Engineer: The target is acylphosphatase, and the binder is a nanobody.
Target sequence: MLLIINRLTYQQKTSTMKRLHIYVSGIVQGVFFRQSTLTKAKEFGIYGWVKNLRDGGVEIVCEGDEESLKKMAIWCKKGPDGAFVSGIDVQWEDFKNEFKKFQINY
Starting nanobody sequence: EVKLVESGGGLVQPGGSLRLSCAASGSISRILAAGWYRQTPGKQRDLVADIFDDGQTKYGDSVKGRFTISRDNTKNTVYLQMNSLKPEDTAVYYCYGIAEDFPTYWGQGTQVTVSS

Here is the predicted structure of the unmutated complex.
Amino acid sequence: MLLIINRLTYQQKTSTMKRLHIYVSGIVQGVFFRQSTLTKAKEFGIYGWVKNLRDGGVEIVCEGDEESLKKMAIWCKKGPDGAFVSGIDVQWEDFKNEFKKFQINY
Amino acid sequence: EVKLVESGGGLVQPGGSLRLSCAASGSISRILAAGWYRQTPGKQRDLVADIFDDGQTKYGDSVKGRFTISRDNTKNTVYLQMNSLKPEDTAVYYCYGIAEDFPTYWGQGTQVTVSS
């Protein structure tokens, strides 16, 4: 039972691995957005990076299981308690298997 | 394509109440988040309220305790109950929806005017 579930879960995750590119706008810098994103990425089991943009926004690129990526994108619309997210722009991209961890880029 | 239509705006005295509705129509995808922004001329849109598909809500600080967002999934409609209205609440109110795969849709806006 457990081995069958693990094999199906592993195969499904590998076959549904996706890539998501997210731009977050609003009052989203200086409110622990990047650190909170890192925490959520670890919780969801996805890899990639997050960084602040010069225009005041936040940019995220992440790869992982499609459902986990959807959770990340919706969380970005919520934001951490100190943030006001005025919008998100979310783009699905081809999976590249580019990342082995989630990190904050500066 | 999803279309969003707001209704329920109008003129109300300070201390009054209004209920805005935002009905979704067209080729309806699953809506992951919906809510309301408001805008006065010459200013950026301010978040009023969000409601998410898991039922969580988030409110702008200036409306907490006075406004309540809710939805009726059987009617594909989101509501904003606005109580204890103030002149500062005067704005065009826009609903939005974020559909599955994350396109964002906006309504055309409905005017709310709070004036003695």
Everything discussed here, structures and outcomes alike, is computed rather than measured. The first variant is D101F, counting residues straight along the nanobody chain. What does D101 do beforehand, and what happens?

Analyst: D101 sits in CDR3, close to the target's E66, so two negative charges face each other. With the mutation, predicted affinity rises plainly, and D101F is carried into the current lead. F101 now packs against the target's E66, K70 and W92, and its own backbone hydrogen-bonds to W92. The likely reason is that an unfavorable charge pairing gives way to aromatic packing.

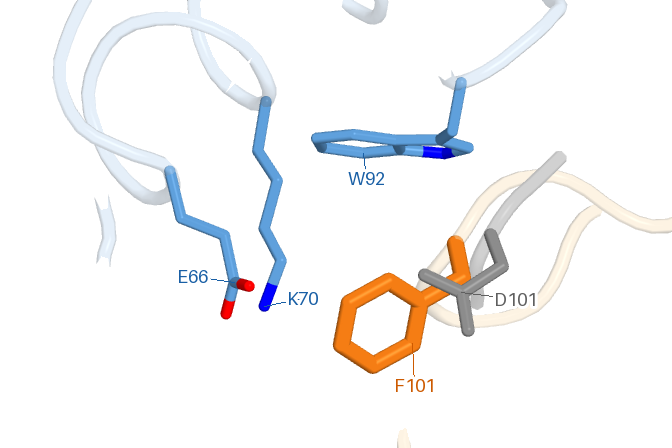
D101F with the target's E66, K70 and W92; the old side chain is gray, the new one orange and the target's residues blue. Here and below, any dashes link polar atoms that lie close in one sampled model; only those that persist from model to model count as bonds in the text.

Engineer: Next is a triple variant, L32R/F52Y/Y96S, touching CDR1, CDR2 and CDR3 at once. What do those residues contribute?

Analyst: L32 only grazes the target's I74. F52 lies against I74, K77 and K78 on the target's helix, and Y96 packs on K77. The variant underperforms the current lead by a wide margin in silico, so none of the three mutations is kept. The model finds no reliable placement for it, which leaves no new contacts to read. R32 does bring positive charge towards a lysine-rich helix, a plausible problem, but the three changes came together and the blame can't be divided.

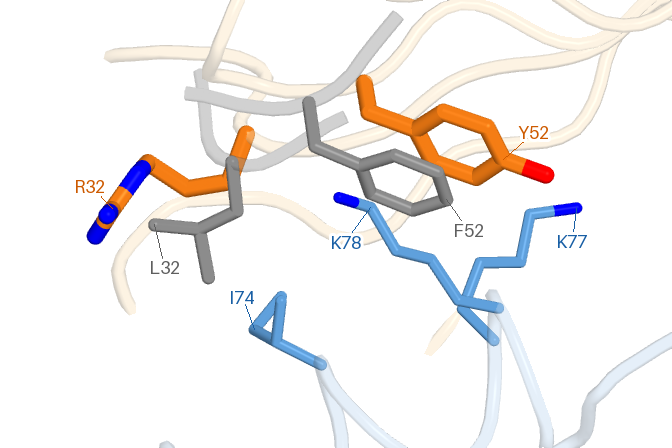
F52Y and L32R from the L32R/F52Y/Y96S variant, with the target's I74, K77 and K78.

Engineer: Take position 96 alone, then: Y96K. The tyrosine is in CDR3, packed on the target's K77. How does lysine do?

Analyst: It comes out far behind in the prediction, and Y96 stays. No trustworthy bound arrangement emerges for K96. The probable cause is charge: lysine replaces an aromatic ring next to the target's own lysine, and the two would repel.

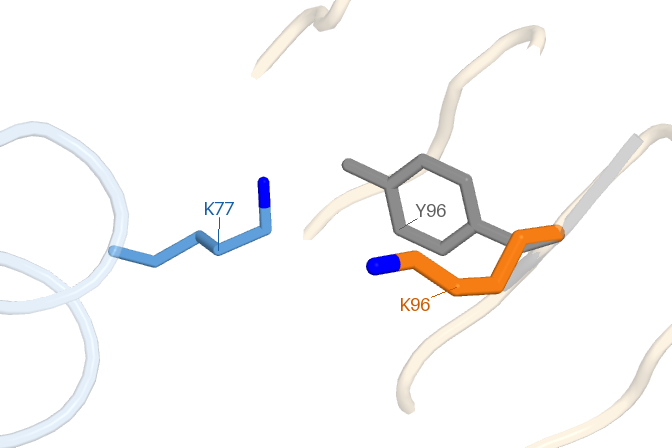
Y96K laid onto the earlier design's pose, with the target's K77.

Engineer: Now F102Y, also in CDR3. It adds just one hydroxyl. What surrounds F102?

Analyst: F102 reaches the target's K70, A73, I74, I88 and V90, a mostly greasy patch between helix and strands. The calculation strongly disfavors tyrosine here, so the current lead keeps F102. The modelled complex is too uncertain to give contacts for Y102. A polar hydroxyl probably suits such hydrophobic surroundings poorly.

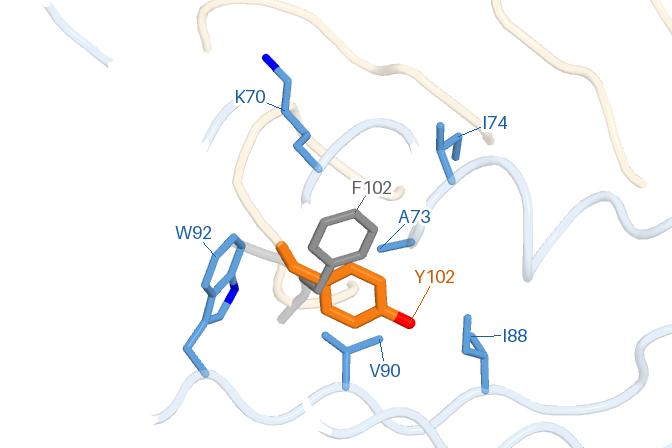
F102Y with the target's K70, A73, I74, I88, V90 and W92.

Engineer: Another triple: Q56D/E100D/F102L. One mutation is in CDR2 and two are in CDR3. What is there to gain or lose?

Analyst: Q56 barely reaches the target's K78. E100 forms a salt bridge with K70 and packs on it, but also sits near the like-charged E67. F102 has the greasy contacts just described. This variant ranks plainly higher than the current lead, and all three mutations are carried forward. D56 now packs on K78 and forms a salt bridge with it, while D100 keeps the salt bridge to K70. L102 touches the target's L20, K70, A73, I74, V90 and W92. Elsewhere, I98 gains packing on I74 and F101 loses its packing on W92. An added charge pair at K78 is one plausible contributor, but this result alone can't say which mutation matters.

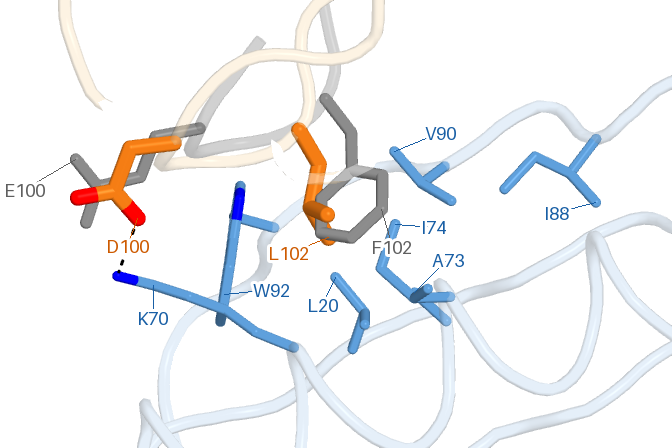
F102L and E100D from the Q56D/E100D/F102L variant, with the target's L20, K70, A73, I74, I88, V90 and W92.

Engineer: I98L comes next. It swaps one aliphatic side chain for another of the same size, in CDR3. Does the target notice?

Analyst: I98 packs on the target's I74. With leucine there, predicted affinity falls sharply, and I98 remains. L98 has only a marginal contact with the target's I88, and the neighboring L102 loses its packing on I74. The inference is that side-chain shape matters here, since size and polarity hardly change.

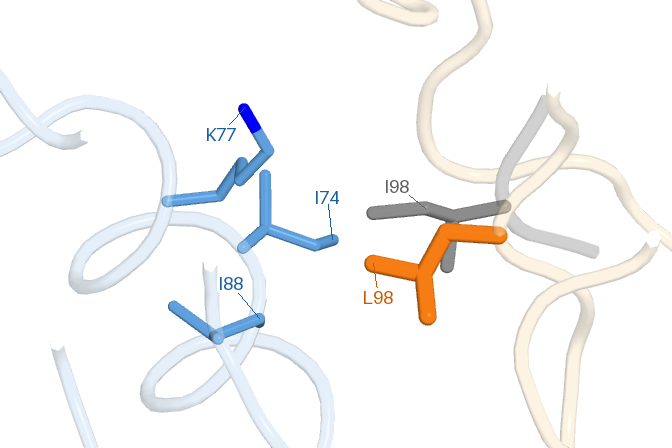
I98L with the target's I74, K77 and I88.

Engineer: What about D50R/I98L/D100E? That reverses a charge in CDR2, repeats the leucine at 98 and lengthens the acid at 100.

Analyst: In the current lead, D50 forms a salt bridge with the target's K77, I98 packs on I74, and D100 forms a salt bridge with K70. The variant ranks far lower, and nothing from it is kept. Its predicted binding arrangement is unreliable, so the new residues have no dependable contacts. I98L already does badly by itself, so this says little about the other two. Still, R50 would put positive charge beside K77, where an acid had been pairing with it.

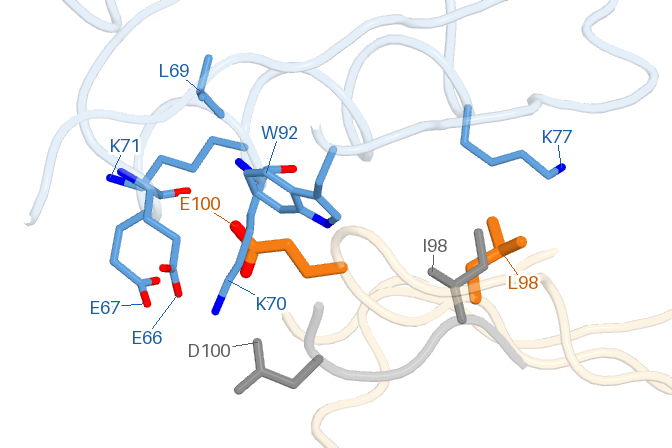
I98L and D100E from the D50R/I98L/D100E variant, laid onto the earlier design's pose, with the target's E66, E67, L69, K70, K71, K77 and W92.

Engineer: Back to 102 with L102I, again a change of shape at constant size. The leucine touches the target's L20, K70, A73, I74, V90 and W92. Does isoleucine hold on to them?

Analyst: Only partly, and the variant falls far behind the current lead in silico, so L102 stays. I102 keeps K70, A73, I74 and V90 but loses L20 and W92, while F101 no longer packs on E66. Isoleucine's different branching probably fits this patch less well.

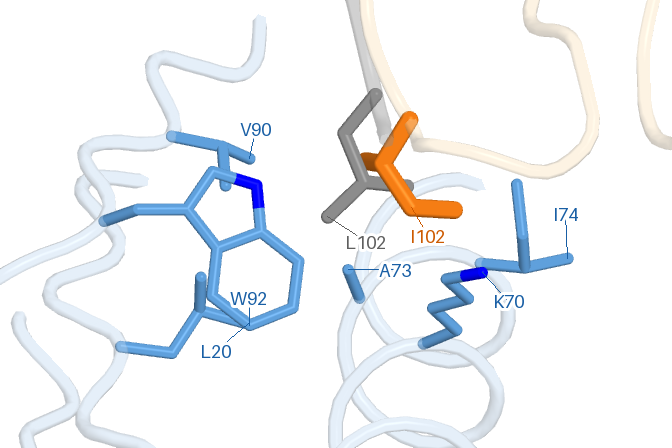
L102I with the target's L20, K70, A73, I74, V90 and W92.

Engineer: Consider F52V in CDR2. The phenylalanine covers the target's I74, K77 and K78. Can a smaller hydrophobic residue replace it?

Analyst: Not according to the calculation, which heavily disfavors it; F52 is retained. No dependable pose is available for V52. Valine is smaller and lacks an aromatic ring, so it likely covers the helix less well.

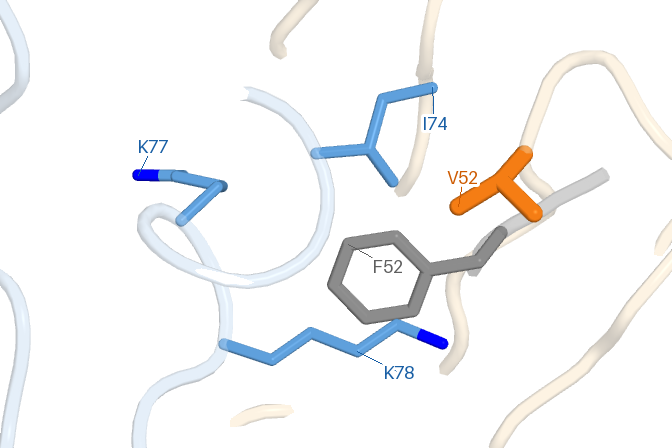
F52V with the target's I74, K77 and K78.

Engineer: And F52K, a long, charged side chain in the same place, against the same three target residues?

Analyst: This too comes out well behind in the prediction, leaving the current lead unchanged. Again the modelled interface can't be trusted for contacts. K52 would face the target's K77 and K78, so repulsion between like charges is the simplest explanation.

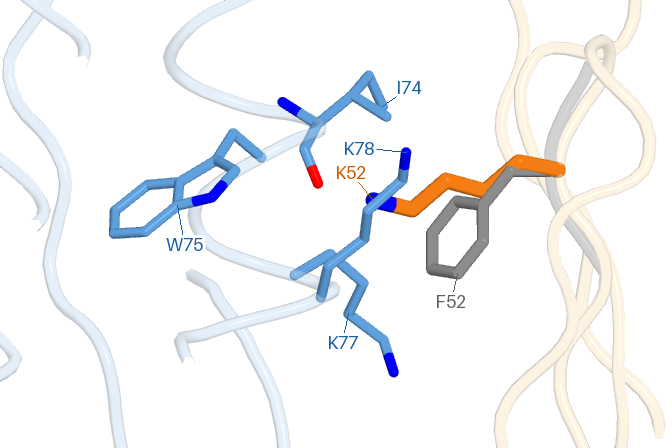
F52K laid onto the earlier design's pose, with the target's I74, W75, K77 and K78.

Engineer: L102F puts phenylalanine back at 102 while keeping the other mutations of the current lead. Which residue does the patch prefer?

Analyst: Leucine. The variant ranks lower, a plain drop rather than a steep one, and L102 is kept. F102 packs on the target's K70, A73, I74 and V90 but misses L20 and W92, and I98 loses its packing on I74. Leucine's smaller side chain probably fits better here. The comparison also isolates one part of the earlier triple: with D56 and D100 in place, leucine at 102 is predicted to be favorable.

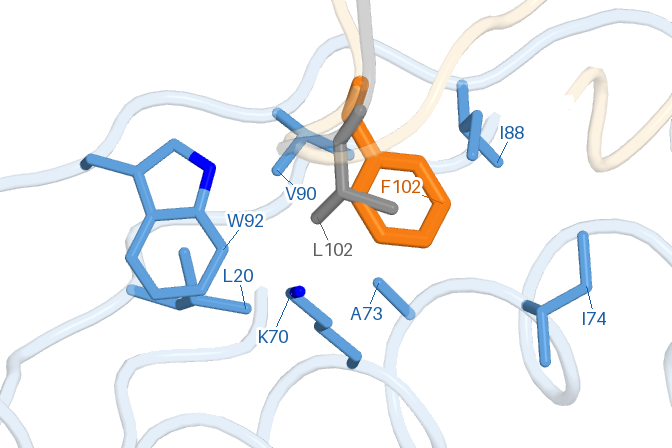
L102F with the target's L20, K70, A73, I74, I88, V90 and W92.

Engineer: Then D56L/D100K/L102Y. Two acids go, one of them replaced by a base, and tyrosine enters at 102. What is at stake?

Analyst: D56 packs on and forms a salt bridge with the target's K78, D100 forms one with K70, and L102 fills the greasy patch. Predicted affinity drops steeply, and the current lead stands. The new side chains have no confidently modelled contacts. K100 would set a positive charge against K70, a likely liability, though the effects of the three mutations can't be separated.

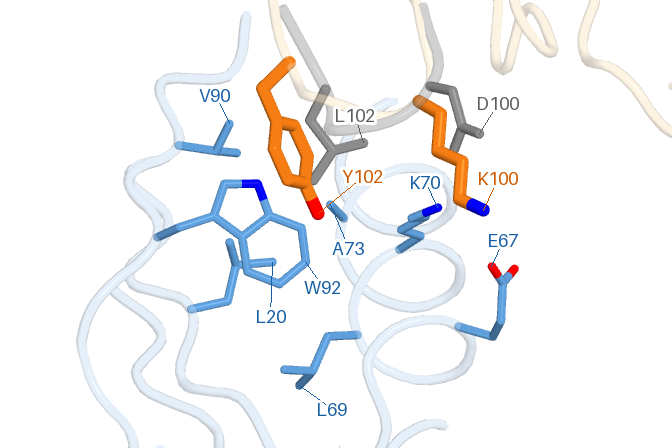
L102Y and D100K from the D56L/D100K/L102Y variant, laid onto the earlier design's pose, with the target's L20, E67, L69, K70, A73, V90 and W92.

Engineer: At 52 again, F52I. Isoleucine is bulkier than valine and carries no charge. Is that enough against I74, K77 and K78?

Analyst: It underperforms by a large margin in silico, and F52 stays. The prediction offers no firm placement for I52. Since the bulkier aliphatic residue also fails, the aromatic ring itself seems to matter at this position.

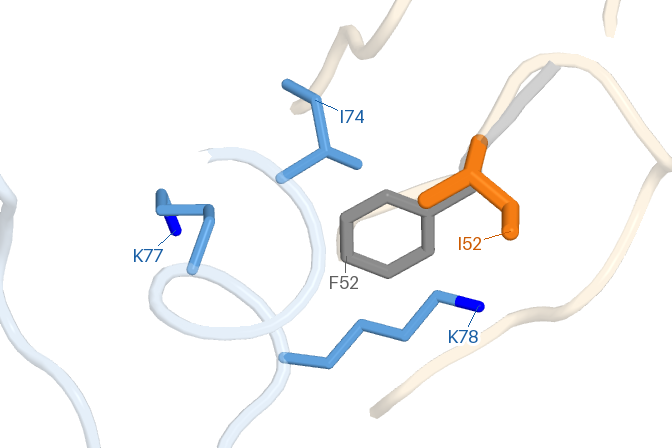
F52I laid onto the earlier design's pose, with the target's I74, K77 and K78.

Engineer: P103T sits next to L102 in CDR3. Does P103 touch the target at all?

Analyst: It has no steady contact with it. The variant nonetheless ranks plainly higher, and P103T joins the current lead. T103 has no steady target contact either, so the contacts don't explain the gain. An effect on the shape of the loop is possible, since proline restricts the backbone, but nothing here demonstrates it.

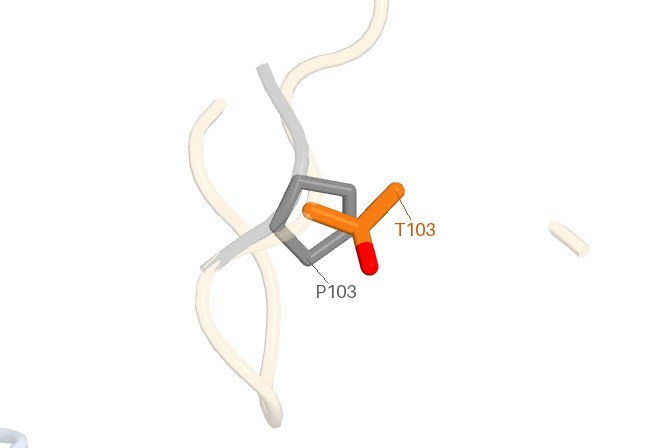
P103T, with no target residue close enough to be drawn.

Engineer: D56F gives up the acid in CDR2 for an aromatic ring. D56 packs on the target's K78 and pairs with its charge. What happens without that pairing?

Analyst: The prediction barely moves: the variant is level with the current lead, which keeps D56. F56 still packs on K78 but has no salt bridge. Aromatic packing may compensate for the lost charge pair.

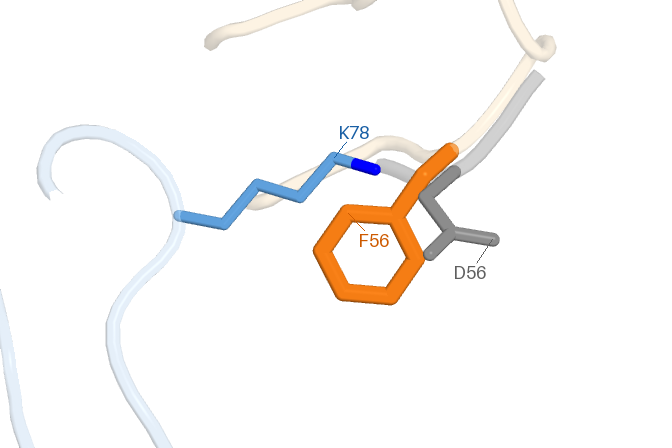
D56F with the target's K78.

Engineer: L32N/Y59W/I98D spreads across CDR1, CDR2 and CDR3. What do the original residues touch?

Analyst: L32 and I98 both pack on the target's I74, while Y59 makes slight contact with F84. The calculation strongly disfavors the variant, and none of its mutations is adopted. No reliable contacts can be assigned to the new residues. N32 and D98 both put polar groups where hydrophobic side chains met I74, a plausible cause, but the separate effects remain unknown.

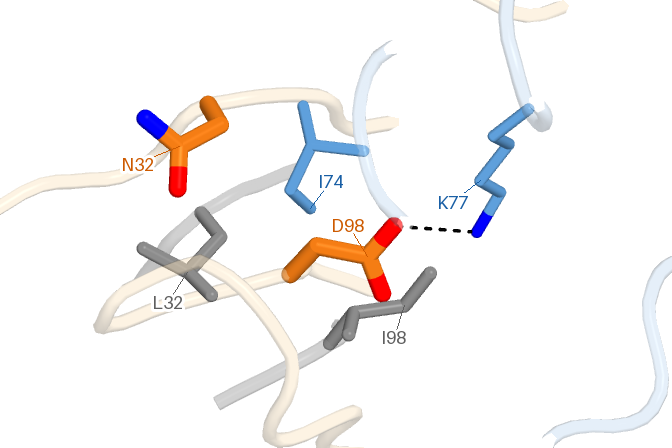
I98D and L32N from the L32N/Y59W/I98D variant, with the target's I74 and K77.

Engineer: Which design is the overall best, and how does it compare with the start?

Analyst: It is the current lead, carrying Q56D, E100D, D101F, F102L and P103T. It ranks far higher than the starting design in the prediction, with a confidently modelled interface.
Final nanobody sequence: EVKLVESGGGLVQPGGSLRLSCAASGSISRILAAGWYRQTPGKQRDLVADIFDDGDTKYGDSVKGRFTISRDNTKNTVYLQMNSLKPEDTAVYYCYGIADFLTTYWGQGTQVTVSS

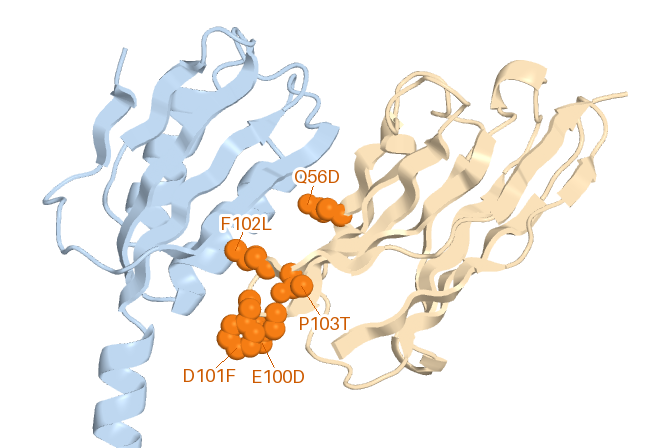
The whole final complex, with the target in pale blue, the nanobody in pale orange and the side chains that differ from the start as orange spheres.

Engineer: What, then, does this target want from a binder?

Analyst: The predictions favor a hydrophobic core ringed by acids. In the core, the nanobody's L102 meets the target's L20, K70, A73, I74, V90 and W92. Leucine is preferred there; phenylalanine ranks lower, and isoleucine and tyrosine much lower. I98 should stay isoleucine against I74, because leucine alone is costly. F52 should stay phenylalanine over I74, K77 and K78: valine, isoleucine and lysine each fail alone, while tyrosine is tested only in a losing combination. F101 is favored over aspartate beside the target's E66, and Y96 over lysine beside K77.

Around that core, the target's lysines suit acids: D50 pairs with K77, D54 with K78 and D100 with K70. Reversing the charge at 50 or 100 appears only in losing combinations, so the cost of each is unproven. Position 56 is more forgiving, with aspartate and phenylalanine about equal. L32 packs on I74, but its replacements are likewise tested only in combinations. Threonine at 103 is favored without a contact to explain it.

The main things to avoid are new positive charge facing the target's lysines, and polar or poorly shaped side chains in the hydrophobic core.